Mutating a minibinder against a bacterial cytochrome C

The binder covers a largely helical, loop-bordered surface of cytochrome C from Alphaproteobacteria, where aromatic and aliphatic side chains lie among histidines and charged residues. All structures and binding effects described here come from computer modelling, not from measurement.

Target sequence: MLGLAGLLSSVATAPAMANEAAMATGIIELRPDDADHVKLGQKIYLEQCASCHGVNLEGQAGWRDMMVDGMRLAPPHDKSGHTWHHPDELLYQLTKYGFAAMIGSDYKVSMPVYDGIITDQEIIAALSYIKSTWPADVRQIHDRINADYRLNKAMENHKSGS

Starting binder, 87 residues: MKFKKKFKEKYDGKIVYLEMSYEEFEEFLEENDLTLRQLENMAPIVIDEEEGKVYVGFSNYDEDGNPKPITLEDIDLEKELGLFAQI

Predicted complex (target, then binder):
Amino acid sequence: MLGLAGLLSSVATAPAMANEAAMATGIIELRPDDADHVKLGQKIYLEQCASCHGVNLEGQAGWRDMMVDGMRLAPPHDKSGHTWHHPDELLYQLTKYGFAAMIGSDYKVSMPVYDGIITDQEIIAALSYIKSTWPADVRQIHDRINADYRLNKAMENHKSGS
Amino acid sequence: MKFKKKFKEKYDGKIVYLEMSYEEFEEFLEENDLTLRQLENMAPIVIDEEEGKVYVGFSNYDEDGNPKPITLEDIDLEKELGLFAQI
């Protein structure tokens, strides 16, 4: 028993299959190591995000301390910002549904609500491109944040029985 | 806040967590006029059921990437949560 070599071969394809299954079950997972997905993501980022977040992900000057017309400025999407503090699911939901829907209408930003402007795959690709630019230590921290979030959600669903 | 606050470093000190009992966490939500769902969308929440603790993450490092000490007496909670939530 027998095909131990076959087991190693199937492991090589598991991440791609897991991402497809996760999306089918409503689990959002960024794919910063999928070159074609990241290439799409860079294109979407340049078209939809870079005018505010910067071609080099540097954000707008003064983003920590200033508002313009009562609106928060675009933060960096690199290691110096706060993007990597959030699990994949919340990055997706904030981008798709916007800050007013997710946090409250008093949270003033000029970032568009992307629902209906670009597809779910394009949102995830843009976020995957952003994550692909992060240093390895920041990415590893973000992966652990995702793991903690998914555990919390698993425990919440178990307790609520919804 | 009437209880003594503790902060716990996690993720190599890049995020610091306010440690609360369950009772302290309910007070935290009420005092800041937040629902749990609103807070979850702003900051990570970690529940340690073995210790009966709730941890709420705050963005807490300077422009050079060094963690800064935080106490609730020194923190502008609205500002820090707003910055932490920002993407």

Each trial mutates the binder and is compared with the parent sequence, the best design up to that point.

Trial 1. The mutation I15→K replaces a loop isoleucine that packs against target W84 and H85. Predicted binding is much weaker, and the parent sequence is kept. The variant cannot be placed reliably on the target. Lysine probably suits this spot poorly because it brings a charge to aromatic rings that were covered by a nonpolar side chain.

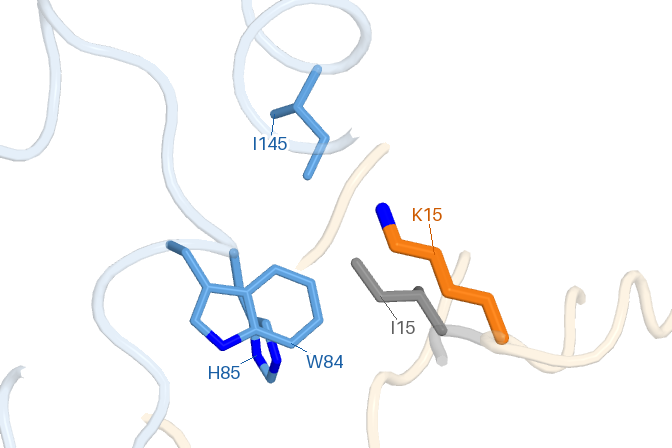
I15→K, overlaid on the parent's pose near target W84 and H85, with the old side chain gray, the new one orange and target residues blue. These views use one predicted model apiece and draw its polar contacts as dashes; the description keeps to bonds found in a majority of the models.

Trial 2. A85→W alters an alanine in the binder's third helix that rests against target Y107. The variant ranks far lower and is discarded. No dependable pose emerges, but a likely explanation is that a space fitted to a methyl group cannot hold an indole ring.

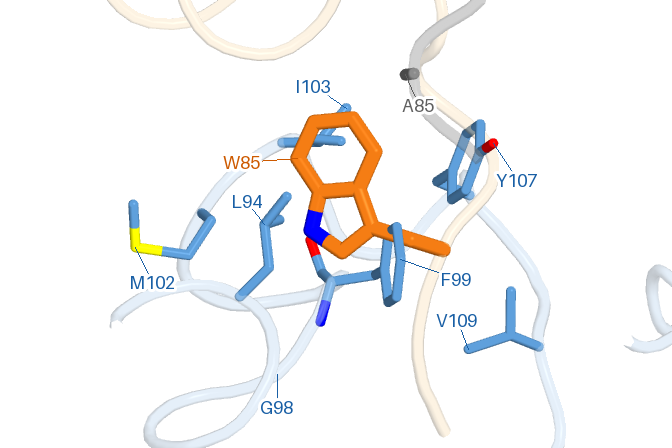
A85→W, overlaid on the parent's pose among target L94, F99, I103 and Y107.

Trial 3. Y11→W, I45→V and A85→V are made together. Binder Y11, in a loop, packs against target I141, R144 and I145 and hydrogen-bonds to D148. The backbone of I45, in the second strand, bonds to target N152, while A85 meets Y107. The combination is predicted to be harmful and is dropped. The binding mode becomes uncertain, so no single mutation can be blamed, although crowding at position 85 would agree with trial 2.

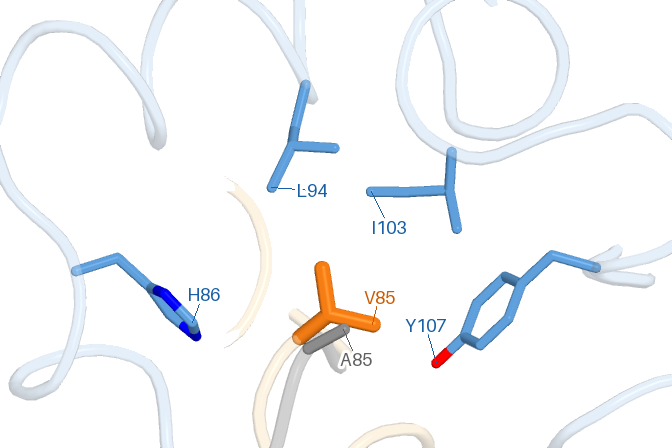
A85→V, with target H86, L94, I103 and Y107.

Trial 4. This variant carries F3→Y, E49→P and L83→F. Binder F3 has no lasting contact with the target, loop residue E49 forms a salt bridge with target K159, and L83 in the third helix packs against target R64. Predicted affinity is lower, so the parent sequence stands. Y3 stays clear of the target, P49 lies against target M155, and F83 reaches target W63 and H82 as well as R64. The extra packing may fail to repay the lost salt bridge, but these effects cannot be separated.

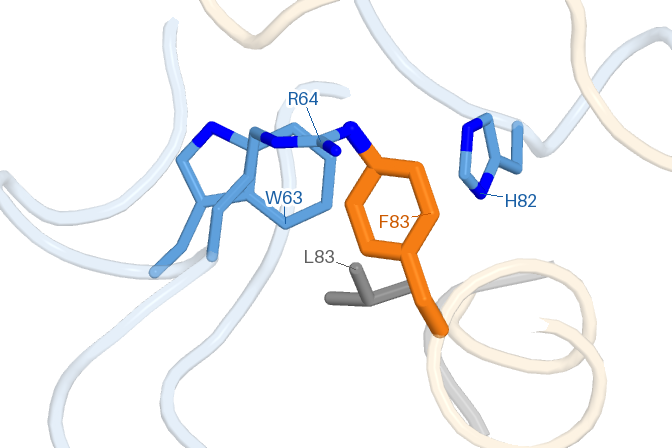
L83→F, with target W63, R64 and H82.

Trial 5. Q86→G removes a side chain from the binder's C-terminal loop. The glutamine packs against target W63, R72 and P75 and hydrogen-bonds to the backbone of L73, while its own backbone bonds to target Y107. The mutation is predicted to stabilize the complex, and this variant becomes the parent sequence. G86 only grazes target P75, H82 and H86, so contacts do not explain the gain. Glycine may relieve crowding or allow a backbone shape that seats the neighboring residues better.

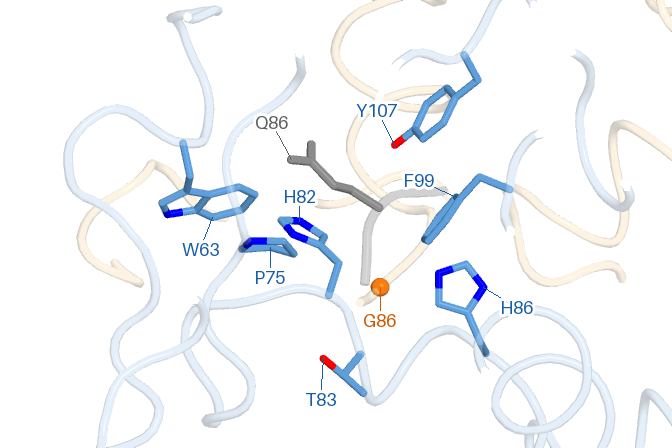
Q86→G, with target W63, P75, H82, H86 and Y107.

Trial 6. Y22→F is paired with N41→Q. Binder Y22, in the first helix, touches target L2. N41, in the second, packs against target M102 and I103 and hydrogen-bonds to the M102 backbone. The pair ranks lower and is not retained. F22 loses touch with the target, and Q41 keeps the packing without the hydrogen bond, perhaps because its longer side chain misplaces the amide. Either loss could matter.

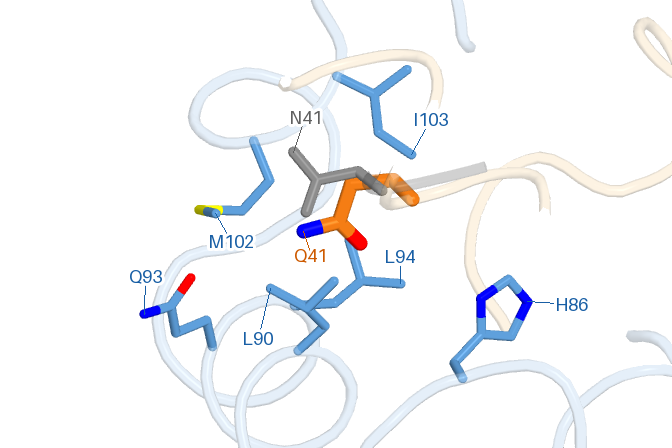
N41→Q, with target L90, L94, M102 and I103.

Trial 7. The mutations are R37→V, I47→V and F84→L. Binder R37, in the second helix, lies near the like charge of target K153, and strand residue I47 packs against target L4, N152 and M155. F84, in the third helix, contacts target H82 and bonds through its backbone to H86. Predicted binding is far weaker, and all three are rejected. The model finds no convincing arrangement of the complex. Smaller side chains at 47 and 84 may cost more in packing than removing a repulsion returns.

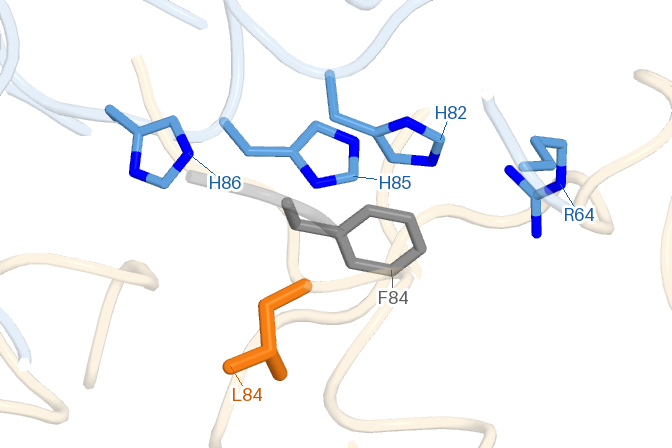
F84→L, overlaid on the parent's pose beside target H82, H85 and H86.

Trial 8. E49→D and E78→I accompany L83→F. In this parent, binder E49 lies against target M155, E78 in the third helix makes no persistent target contact, and L83 meets target R64. The set is predicted to be very harmful and is abandoned. Without a trustworthy pose, the cause is unclear. Both variants containing F83 rank lower, but both also alter position 49.

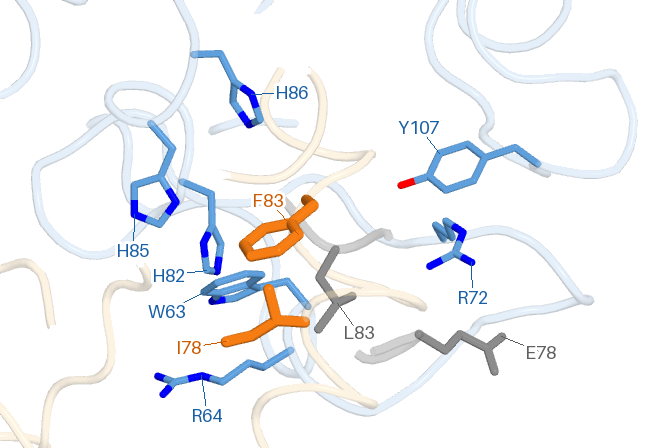
L83→F and E78→I, with target W63, R64, R72 and H82.

Trial 9. K6→Y and K14→L replace two loop lysines. Binder K6 has no regular partner on the target, whereas K14 forms a salt bridge with target D137 and packs against I141. Predicted affinity is higher, and both mutations enter the parent sequence. Y6 remains away from the interface, and L14 packs against D137 and I141. Elsewhere, binder M42 gains contact with target I103, and binder I87 with target T83. A nonpolar neighbor for I141 may be worth more than the salt bridge, though an indirect contribution from Y6 is possible.

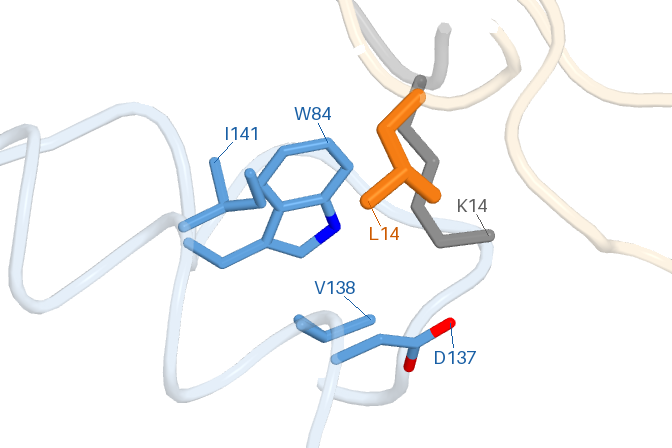
K14→L, with target W84, D137, V138 and I141.

Trial 10. P44→V, E49→D and K79→R are combined. Binder P44, in a loop, packs against target I145. E49 touches target M155 and pairs with K159, and K79 in the third helix pairs with target D65. The variant ranks much lower, leaving the parent sequence unchanged. Its position on the target is unresolved. Every charge is conserved, which suggests that the reach of the charged groups, or the backbone restraint supplied by proline, matters.

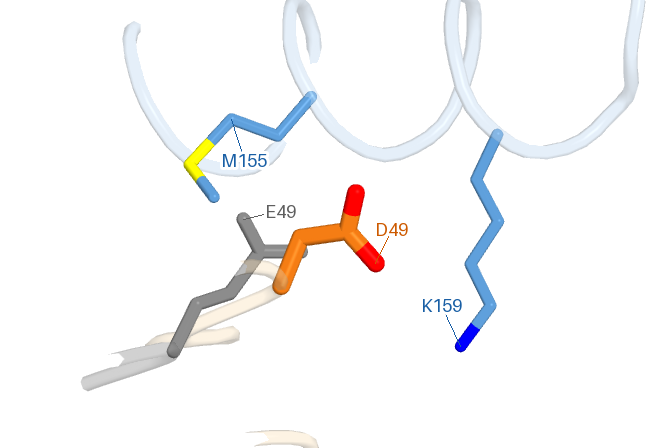
E49→D, with target M155 and K159.

Trial 11. P44→L and G86→L put leucine at two loop positions. Binder P44 contacts target I145, and the G86 backbone now hydrogen-bonds to target Y107. These mutations are predicted to destabilize the complex severely and are discarded. No credible pose is obtained. Restoring bulk at 86 may undo the benefit seen in trial 5, but the proline is also lost, as in trial 10.

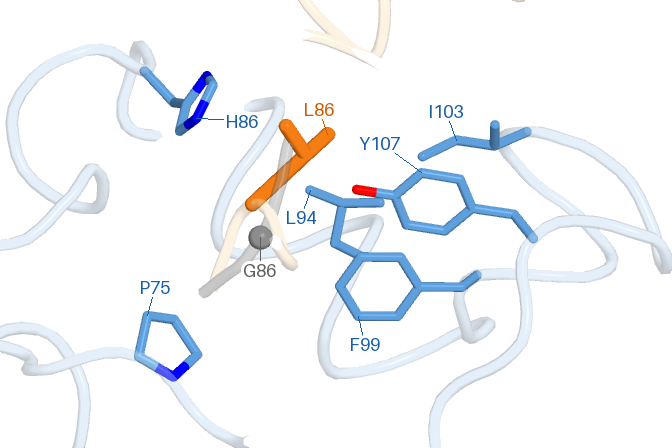
G86→L, with target P75, H86, F99 and Y107.

Trial 12. G82→E adds a side chain in the third helix, where the glycine backbone hydrogen-bonds to target Y107. Predicted binding is weaker, so glycine stays. E82 preserves that bond and gains packing and a salt bridge with target R72, while binder Y61 loses contact with target S80. The contacts do not readily account for the decline. Accommodating glutamate may shift the binder enough to outweigh the new charge pair.

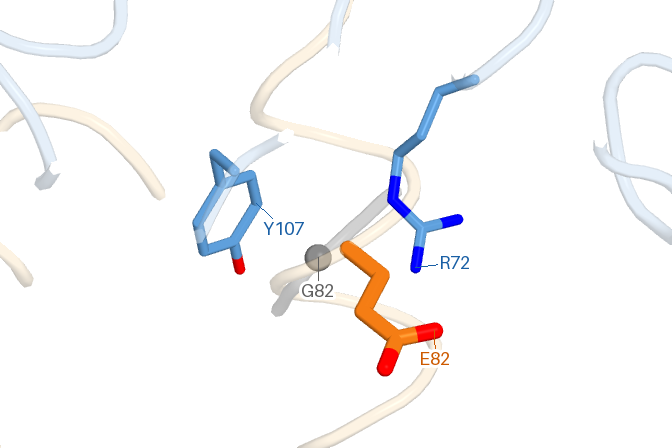
G82→E, with target R72 and Y107.

Trial 13. N41→H, N60→D and F84→Q are introduced together. Binder N41 packs against target M102 and makes hydrogen bonds involving the M102 backbone and target H86. Strand residue N60 just brushes target R64, and F84 packs against target H82 and H85, with a backbone bond to H86. The combination is predicted to be very helpful and becomes the parent sequence. H41 trades the hydrogen bonds for broader packing against target L90, L94, M102 and I103. Q84 keeps the phenylalanine's contacts and adds a hydrogen bond to H85, while D60 has no stable target contact. A ring on the nonpolar patch and an amide among the histidines are plausible gains, but neither is tested alone.

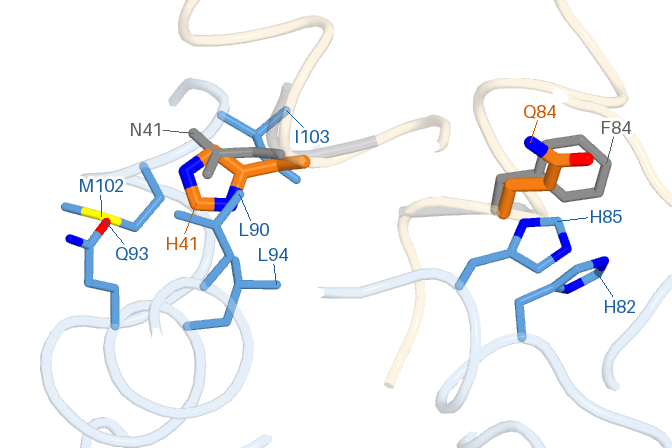
N41→H and F84→Q, with target H82, H85, L90, L94, M102 and I103.

Trial 14. E80→W and Q84→V both fall in the third helix. Binder E80 forms a salt bridge with target R64, and Q84 packs against target H82 and H85 and hydrogen-bonds to H85 and H86. Predicted affinity is far lower, and neither mutation is kept. W80 finds no lasting partner, V84 scarcely reaches H86, and binder I15, P44 and S59 each lose packing. Removing both polar anchors probably loosens the wider interface.

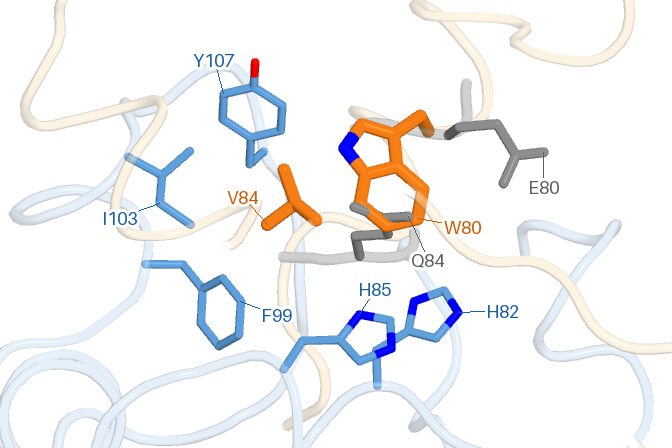
Q84→V and E80→W, with the parent overlaid on the variant's pose near target H82, H85 and Y107.

Trial 15. The mutations are H41→F, I47→A and I87→M. Binder H41 covers target L90, L94, M102 and I103, and I47 packs against target N152 and M155. The terminal I87 sits among target T83, H86, L91, L94 and F99. This variant ranks lower and is set aside. F41 keeps the histidine's packing, and M87 reaches target H77 and M111 but leaves H86. A47 makes only glancing contact with N152, and binder R37 loses its salt bridge with target E156. Weakened contact along that target helix is a possible cause, although the other two mutations may contribute.

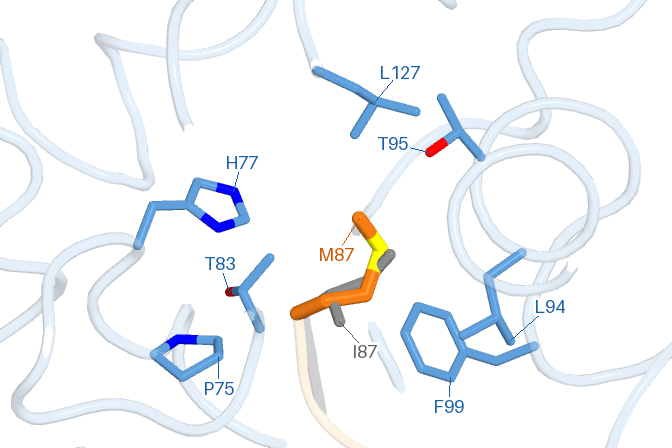
I87→M, with target H77, T83, L94 and F99.

The best design is the product of trial 13, carrying K6→Y, K14→L, N41→H, N60→D, F84→Q and Q86→G. It ranks far higher than the starting binder, and its interface is predicted with confidence.

Final sequence: MKFKKYFKEKYDGLIVYLEMSYEEFEEFLEENDLTLRQLEHMAPIVIDEEEGKVYVGFSDYDEDGNPKPITLEDIDLEKELGLQAGI

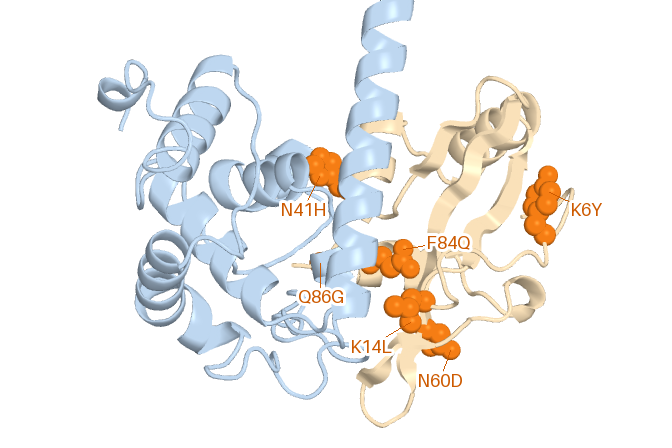
The final complex, with the target pale blue, the binder pale orange and side chains that differ from the start shown as orange spheres.

Against this target, the predictions favor a closely fitted binder C-terminus: glycine at 82 and 86, alanine at 85 against target Y107, and a nonpolar I87 among target L91, L94 and F99. They also favor nonpolar cover for target W84 and I141, supplied by binder I15 and L14. On evidence from combined mutations, the preferred design has a histidine ring at 41 over target L90, L94, M102 and I103, and a glutamine at 84 that hydrogen-bonds to target H85. It retains binder P44 against target I145, I47 against target N152 and M155, and glutamates at 49 and 80 paired with target K159 and R64. The clearest changes to avoid are lysine at 15, tryptophan at 85 and glutamate at 82. Additional contacts alone do not ensure stronger predicted binding on this surface.